# Designing a minibinder against a DUF6950 domain-containing protein

The target is a DUF6950 domain-containing protein from Hyphomicrobiales.

Target sequence: MTLHDFLALPHRFRWGGMGGDDCTTFCGTWLQESVGVDPAEEYRGTYSTAKGAHDILTRAGGVVAFVAAALEPMGFKRVQHPQDGDVGVVRAPAGLDGETKEVCAIRFGPLWALLAPSGVIAKKLHHVAAWRAPDGDLNV

The starting minibinder, 68 residues long: MTYEEAEAEIRELLRKKFGDDAKYYWYSVRGEILGNSPGIIDAEIARRLTPEERDRLRELVRKAKEAR

Co-folded model of the target and the binder:
């Protein structure tokens, strides 16, 4: 399935990524589709609220630390220049007055695609980090 | 106007301004149509459009919302 086809699916927002996805498990679902491994699998269904998700991310040291710990041991490499299908962490608007938060997202041409509670959005956003799957087998 | 007619005109407007990248920016506009991305048209899209084209795009988005 292409990234375009994946993003067009009727994604449903659900904290905990069971019967749907949240902003983080959405990227796990894409990796399951694109490279055959869901790095979020062990977390699905272990929380069901925004607070539950936040607590997991905080315990890991933030979104970048969480994603790095999930992906890098499997052989993903940190990249400076994202390409289509790369998973990254971006700064997305969070309320008023120019506040932003770190969110897991998928590189989509010149944009980043992410799953918000309202659905899939694609925007030009600044990335903090990006990772690319290795060409060979993953270390799972 | 049908959803498909509005989509076709939106995609053509985007192609005129973004060339081959229009296929990505369609998803930005689609997000607005579906209510996933509340508020104003993406700043990058708005920067490329004339005032008349921005007015037309807002109208097409409104018609697409009504038709879906």
């Amino acid at each position: 399935m292409t990234l375009h086809d994946f993003l067009a699916l009727p994604h449903r927002f659900r904290w905990g990524g069971m019967g749907g996805d949240d902003c983080t498990t959405f990227c796990g679902t894409w990796l399951q589709e694109s490279v055959g491994v869901d790095p979020a699998e062990e977390y699905r269904g272990t929380y069901s609220t925004a607070k539950g998700a936040h607590d997991i991310l905080t315990r890991a040291g933030g979104v970048v630390a969480f994603v790095a710990a999930a992906l890098e041991p499997m052989g993903f490499k940190r990249v400076q220049h994202p390409q289509d299908g790369d998973v990254g962490v971006v700064r997305a608007p969070a309320g008023l007055d120019g506040e932003t938060k770190e969110v897991c997202a998928i590189r989509f041409g010149p944009l980043w695609a992410l799953l918000a509670p309202s659905g899939v959005i694609a925007k030009k956003l600044h990335h903090v980090a990006a990772w690319r799957a290795p060409d060979g087998d993953l270390n799972v | 106007m049908t959803y498909e007619e509005a989509e076709a005109e939106i995609r053509e407007l985007l192609r005129k301004k973004f060339g081959d990248d229009a296929k990505y920016y369609w998803y930005s506009v689609r997000g607005e149509i579906l209510g996933n991305s509340p508020g104003i048209i993406d700043a990058e899209i708005a920067r490329r459009l004339t005032p008349e084209e921005r007015d037309r795009l807002r109208e097409l988005v409104r018609k697409a919302k009504e038709a879906r």

The site on the target combines a helical patch (H4, L7, A8) with the strand and loop segments F108 to L111 and S118 to K124. It offers nonpolar side chains, exposed backbone and the positive charges of K123 and K124. All structures and changes in binding described here are predicted, not measured.

## K23G/Y25K

When K23G/Y25K is introduced into the starting design, predicted binding is greatly weakened. In the binder's second helix, K23 rests against target H4, and Y25 covers target P110 and L111. The mutant has no reliable bound position. Glycine may loosen the helix, and lysine may suit the nonpolar patch poorly.

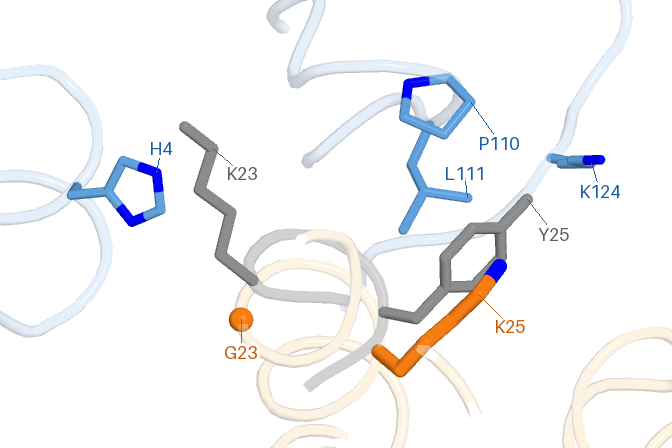
K23G/Y25K near target H4, P110, L111 and K124, with old side chains gray, new ones orange and target residues blue. Only one of the repeated predictions is pictured each time, with dashes for its possible hydrogen bonds; the description keeps to bonds found in a majority of the models.

## K23H/S37N

In this binder, K23H/S37N sharply reduces predicted binding. K23 lies against target H4, while S37, in a binder loop, only grazes target I121 and K123. The mutant cannot be placed with confidence, so its contacts cannot tell us which mutation is responsible.

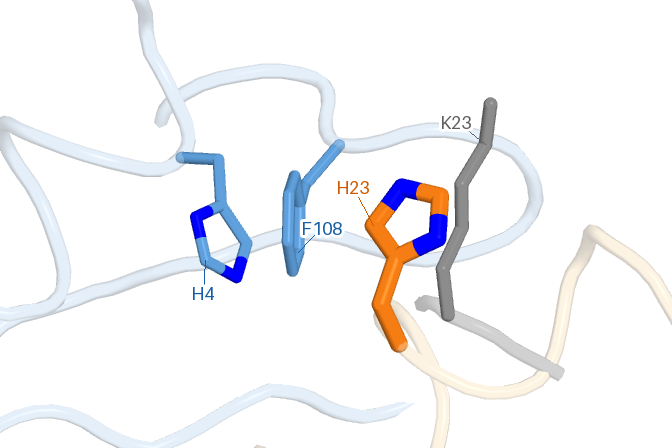
K23H beside target H4 and F108.

## E44M

Under E44M, the interface is expected to become much weaker. E44, in the binder's third helix, leans on target K124, and with methionine no convincing complex forms. A negative charge probably matters near the target's lysines.

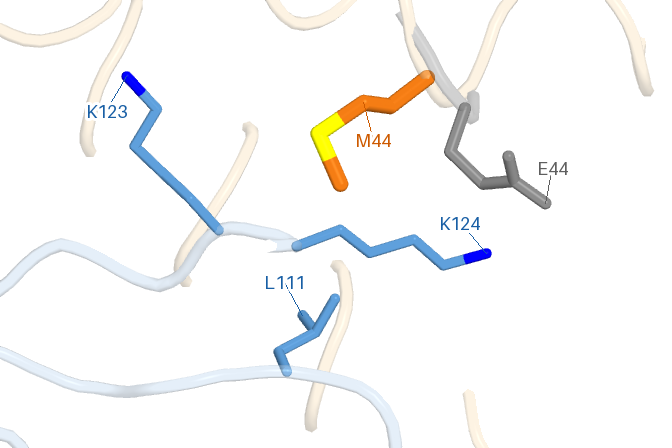
E44M with target L111, K123 and K124.

## S28K/D42N

When S28K/D42N is introduced, modelled binding falls steeply. Binder S28 originally hydrogen-bonds to the backbone of target A122, and binder loop residue D42 brushes target K123 and K124. The mutant's placement is uncertain. Both mutations make the binder more positive near these lysines, so repulsion is plausible.

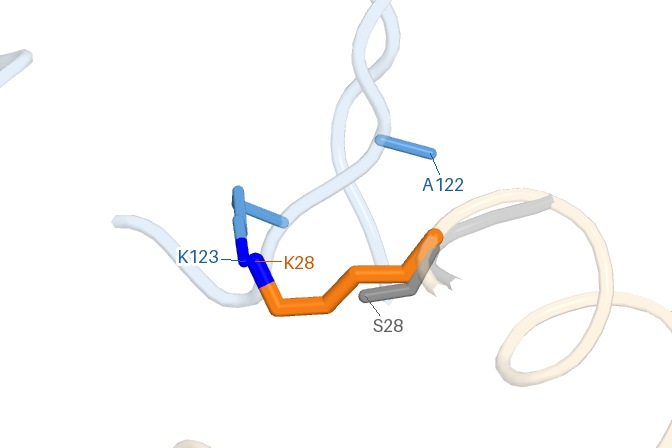
S28K laid onto the earlier design's pose, with target A122 and K123.

## S37I/D42W

S37I/D42W greatly reduces computed binding. Both original loop residues make only glancing contact, S37 with target I121 and K123, and D42 with target K123 and K124. The larger replacements yield no dependable binding mode, perhaps because this charged edge prefers polar partners.

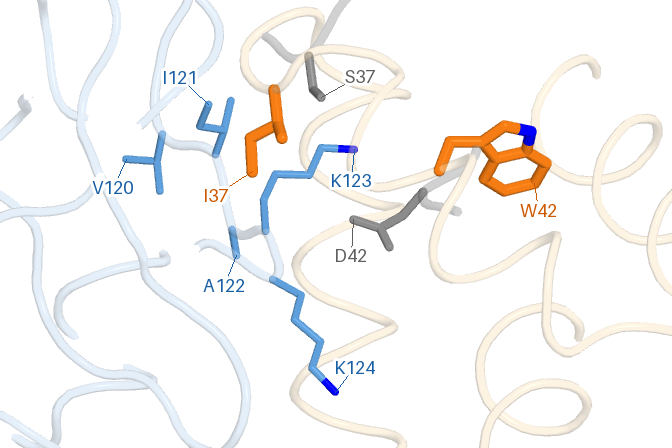
S37I/D42W laid onto the earlier design's pose, with target V120 through K124.

## Y27F

Under Y27F, the interface is predicted to become stronger. Y27, in the binder's second helix, sits against target L7, A8 and F108 and hydrogen-bonds to the backbone of target H4. Phenylalanine gives up that bond but packs against all of these residues. The hydroxyl probably costs more to remove from water than its bond repays. Y27F is carried forward.

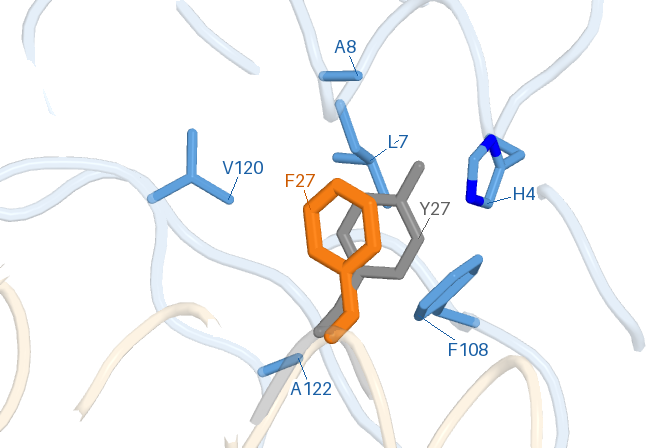
Y27F among target H4, L7, A8 and F108.

## S28N

When S28N is introduced into the best design so far, predicted binding is weakened. Asparagine keeps the hydrogen bond to the backbone of target A122 and adds packing there. However, binder N36 loses its backbone hydrogen bond to target S118 and its packing against S118 and G119. The longer side chain may displace the binder's loop, so that a local gain costs contacts elsewhere.

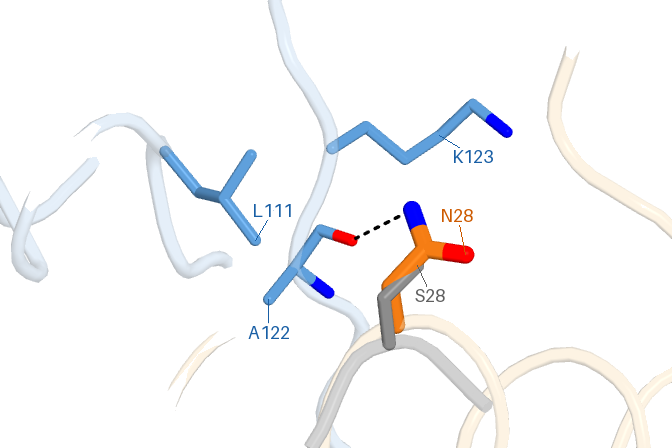
S28N with target L111, A122 and K123.

## Y25W/S28V

In this binder, Y25W/S28V boosts predicted binding. Where binder Y25 covered target P110 and L111, tryptophan rests on L111. Binder V28 trades serine's hydrogen bond for packing against target A122. Nonpolar contact seems to suit these strand residues, though neither mutation can be credited alone. Both are carried forward with Y27F.

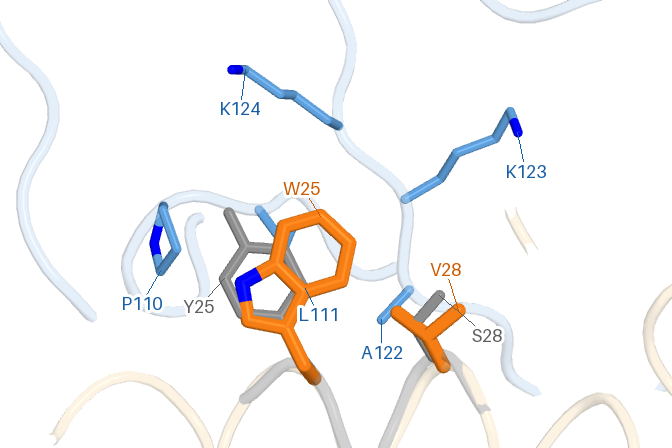
Y25W/S28V with target P110, L111 and A122 through K124.

## F27Y/N36H/E44N

Under F27Y/N36H/E44N, the modelled interface becomes far weaker. Beforehand, binder F27 occupies the patch around target L7 and F108, binder N36 hydrogen-bonds to target S118 and the V120 backbone, and binder E44 meets target K124. No clear arrangement emerges afterward. Restoring the hydroxyl and removing the charge both echo earlier unfavorable choices, leaving the role of N36H unknown.

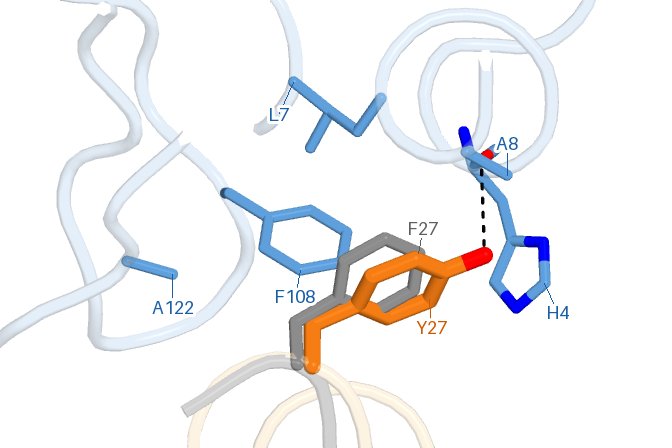
F27Y among target H4, L7, A8 and F108.

## Y24H/D42N/E44Y

When Y24H/D42N/E44Y is introduced, predicted binding is severely weakened. In the best design so far, binder Y24 lies across target F108, G109 and P110 and hydrogen-bonds to target D84. Binder D42 forms a salt bridge with target K123, and binder E44 touches target K124. The mutant finds no settled position, possibly because it both shrinks the ring and removes the acids.

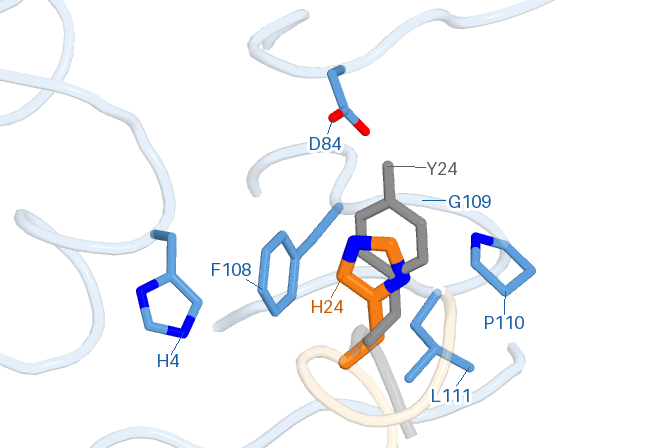
Y24H with target D84, F108, G109 and P110.

## Y24H/F27Y/V28L

Y24H/F27Y/V28L strongly reduces computed binding. These second-helix residues form a continuous binder face, with Y24 on target F108 to P110, F27 against the target's helical patch, and V28 on target A122. The mutant's geometry is unresolved. More polar rings and a longer aliphatic side chain may together spoil a close fit.

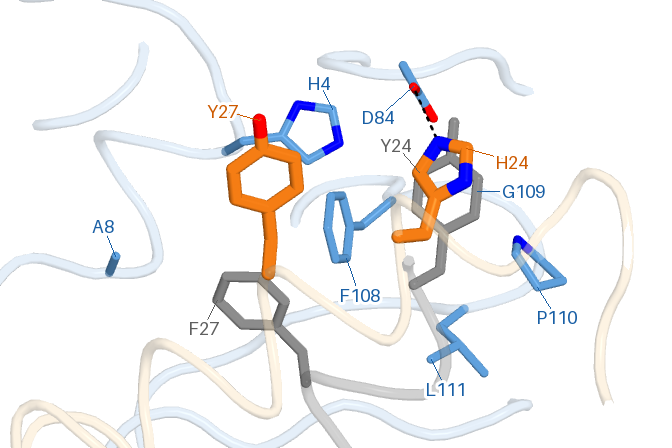
Y24H/F27Y with target H4, A8, D84 and F108 through L111.

## D21E

Under D21E, the interface is expected to become weaker. This binder loop position touches target P110 with either acid. Elsewhere, binder W25, S37 and I40 gain packing against target K124, I121 and K123, respectively, but binder D42 loses its salt bridge to target K123. The added packing apparently does not make up for that loss.

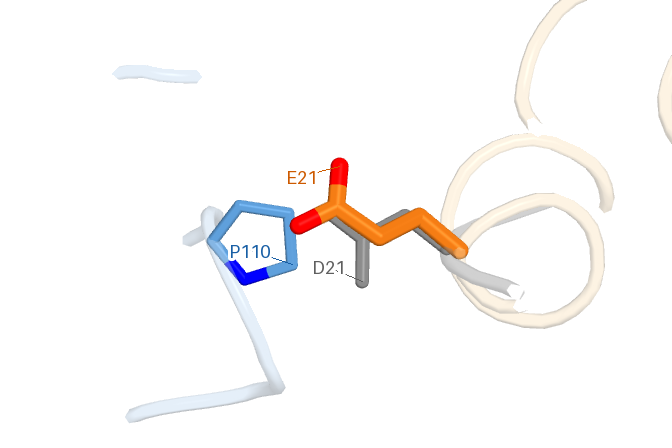
D21E beside target P110.

## D21V

When D21V is introduced, predicted binding drops sharply. Unlike aspartate, valine keeps no steady contact with target P110. The changes elsewhere match those of D21E, including the lost salt bridge. The larger penalty may reflect the missing P110 contact, or a loop that poorly accommodates a branched, uncharged residue.

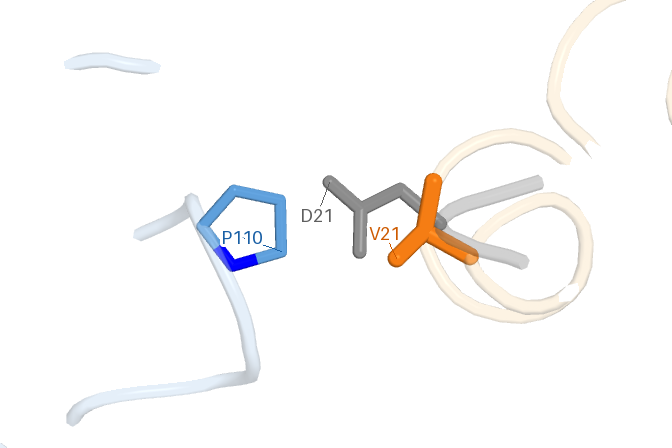
D21V beside target P110.

## F27L/V28I/D42Y

In this binder, F27L/V28I/D42Y greatly reduces modelled binding. The mutations remove the ring facing target L7 and F108, add bulk at target A122, and eliminate the acid paired with target K123. No trustworthy complex results, and any of these changes could be responsible.

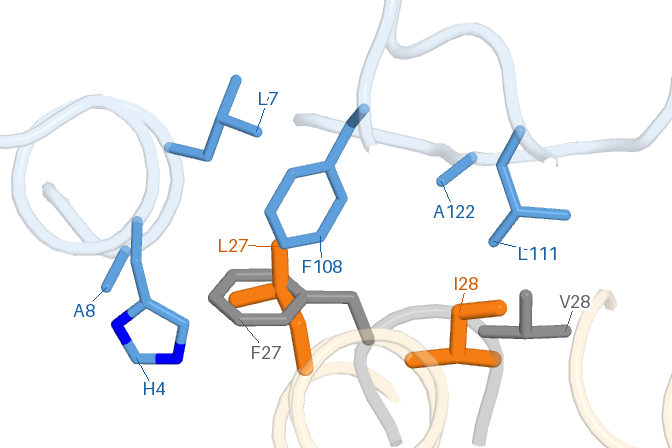
F27L/V28I with target L7, F108, L111 and A122.

## R11L/K17A/G35Q

Under R11L/K17A/G35Q, the predicted interface becomes stronger. Positions 11 and 17, in the binder's first helix, have no lasting target contact before or after, and loop position 35 only skims target S118 either way. Meanwhile, binder D21 loses contact with target P110, binder Y24 loses its hydrogen bond to target D84, and binder N36 loses its backbone bond to target S118. The contacts do not explain the gain. All three mutations are carried forward.

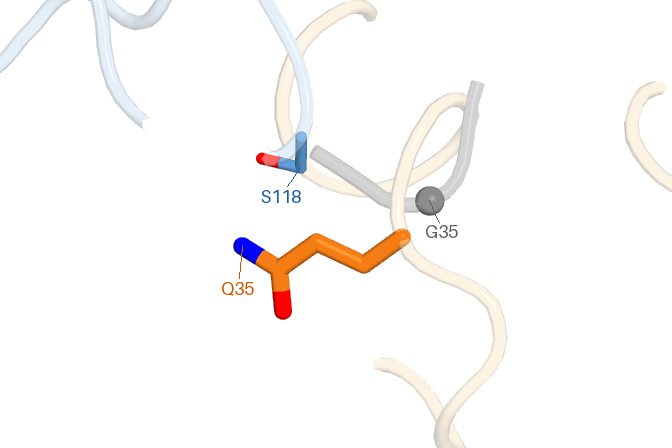
G35Q beside target S118.

## W25M/R30M

When W25M/R30M is introduced into the best design so far, predicted binding is greatly weakened. In the binder's second helix, W25 covers target L111, while R30 lies against target A8 and hydrogen-bonds to its backbone. The mutant cannot be positioned reliably. Methionine offers neither a broad ring nor a side-chain hydrogen-bond donor, and either loss may matter.

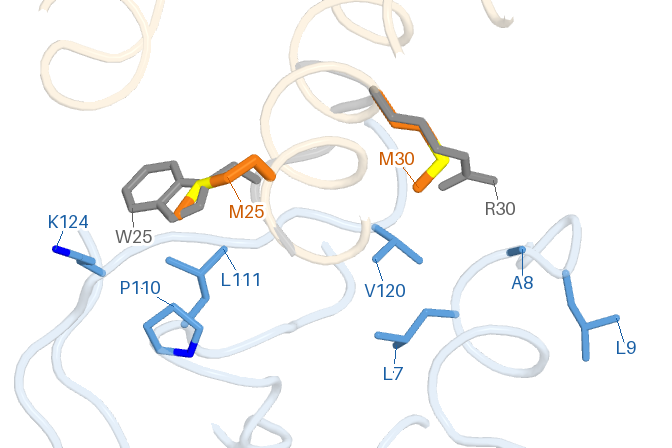
W25M/R30M with target L7, A8, L9, P110 and L111.

## The final design

The best design overall carries R11L/K17A/Y25W/Y27F/S28V/G35Q and is predicted to bind far better than the start, with a confidently modelled interface.

Final sequence: MTYEEAEAEILELLRKAFGDDAKYWWFVVRGEILQNSPGIIDAEIARRLTPEERDRLRELVRKAKEAR

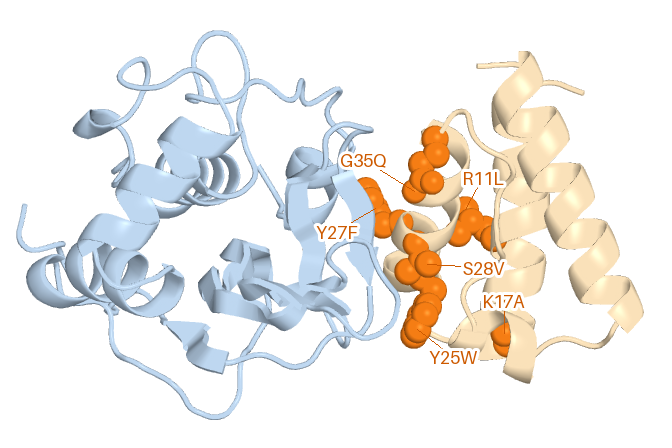
The final complex, with the target pale blue, the binder pale orange and side chains that differ from the start as orange spheres.

## What this target wants from a binder

The predictions favor a largely nonpolar face on the binder's second helix. Aromatic Y24 and W25 cover target F108 to L111, and F27, better without a hydroxyl, fits against target H4, L7, A8 and F108. Compact V28, favored together with W25, meets target A122, while R30 donates a hydrogen bond to the backbone of target A8.

Around that face, the predictions favor keeping binder D21 and E44, and probably D42, although D42 only ever changes alongside other residues. None is a steady contact in the final complex, but the acids at 42 and 44 may complement target K123 and K124. The changes to avoid are neutralizing these acids, lengthening D21 and restoring tyrosine at 27. Mutants with side chains larger than valine at 28, or with smaller replacements for the rings at 24, 25 and 27, also fare worse, though most of that evidence comes from combined mutations.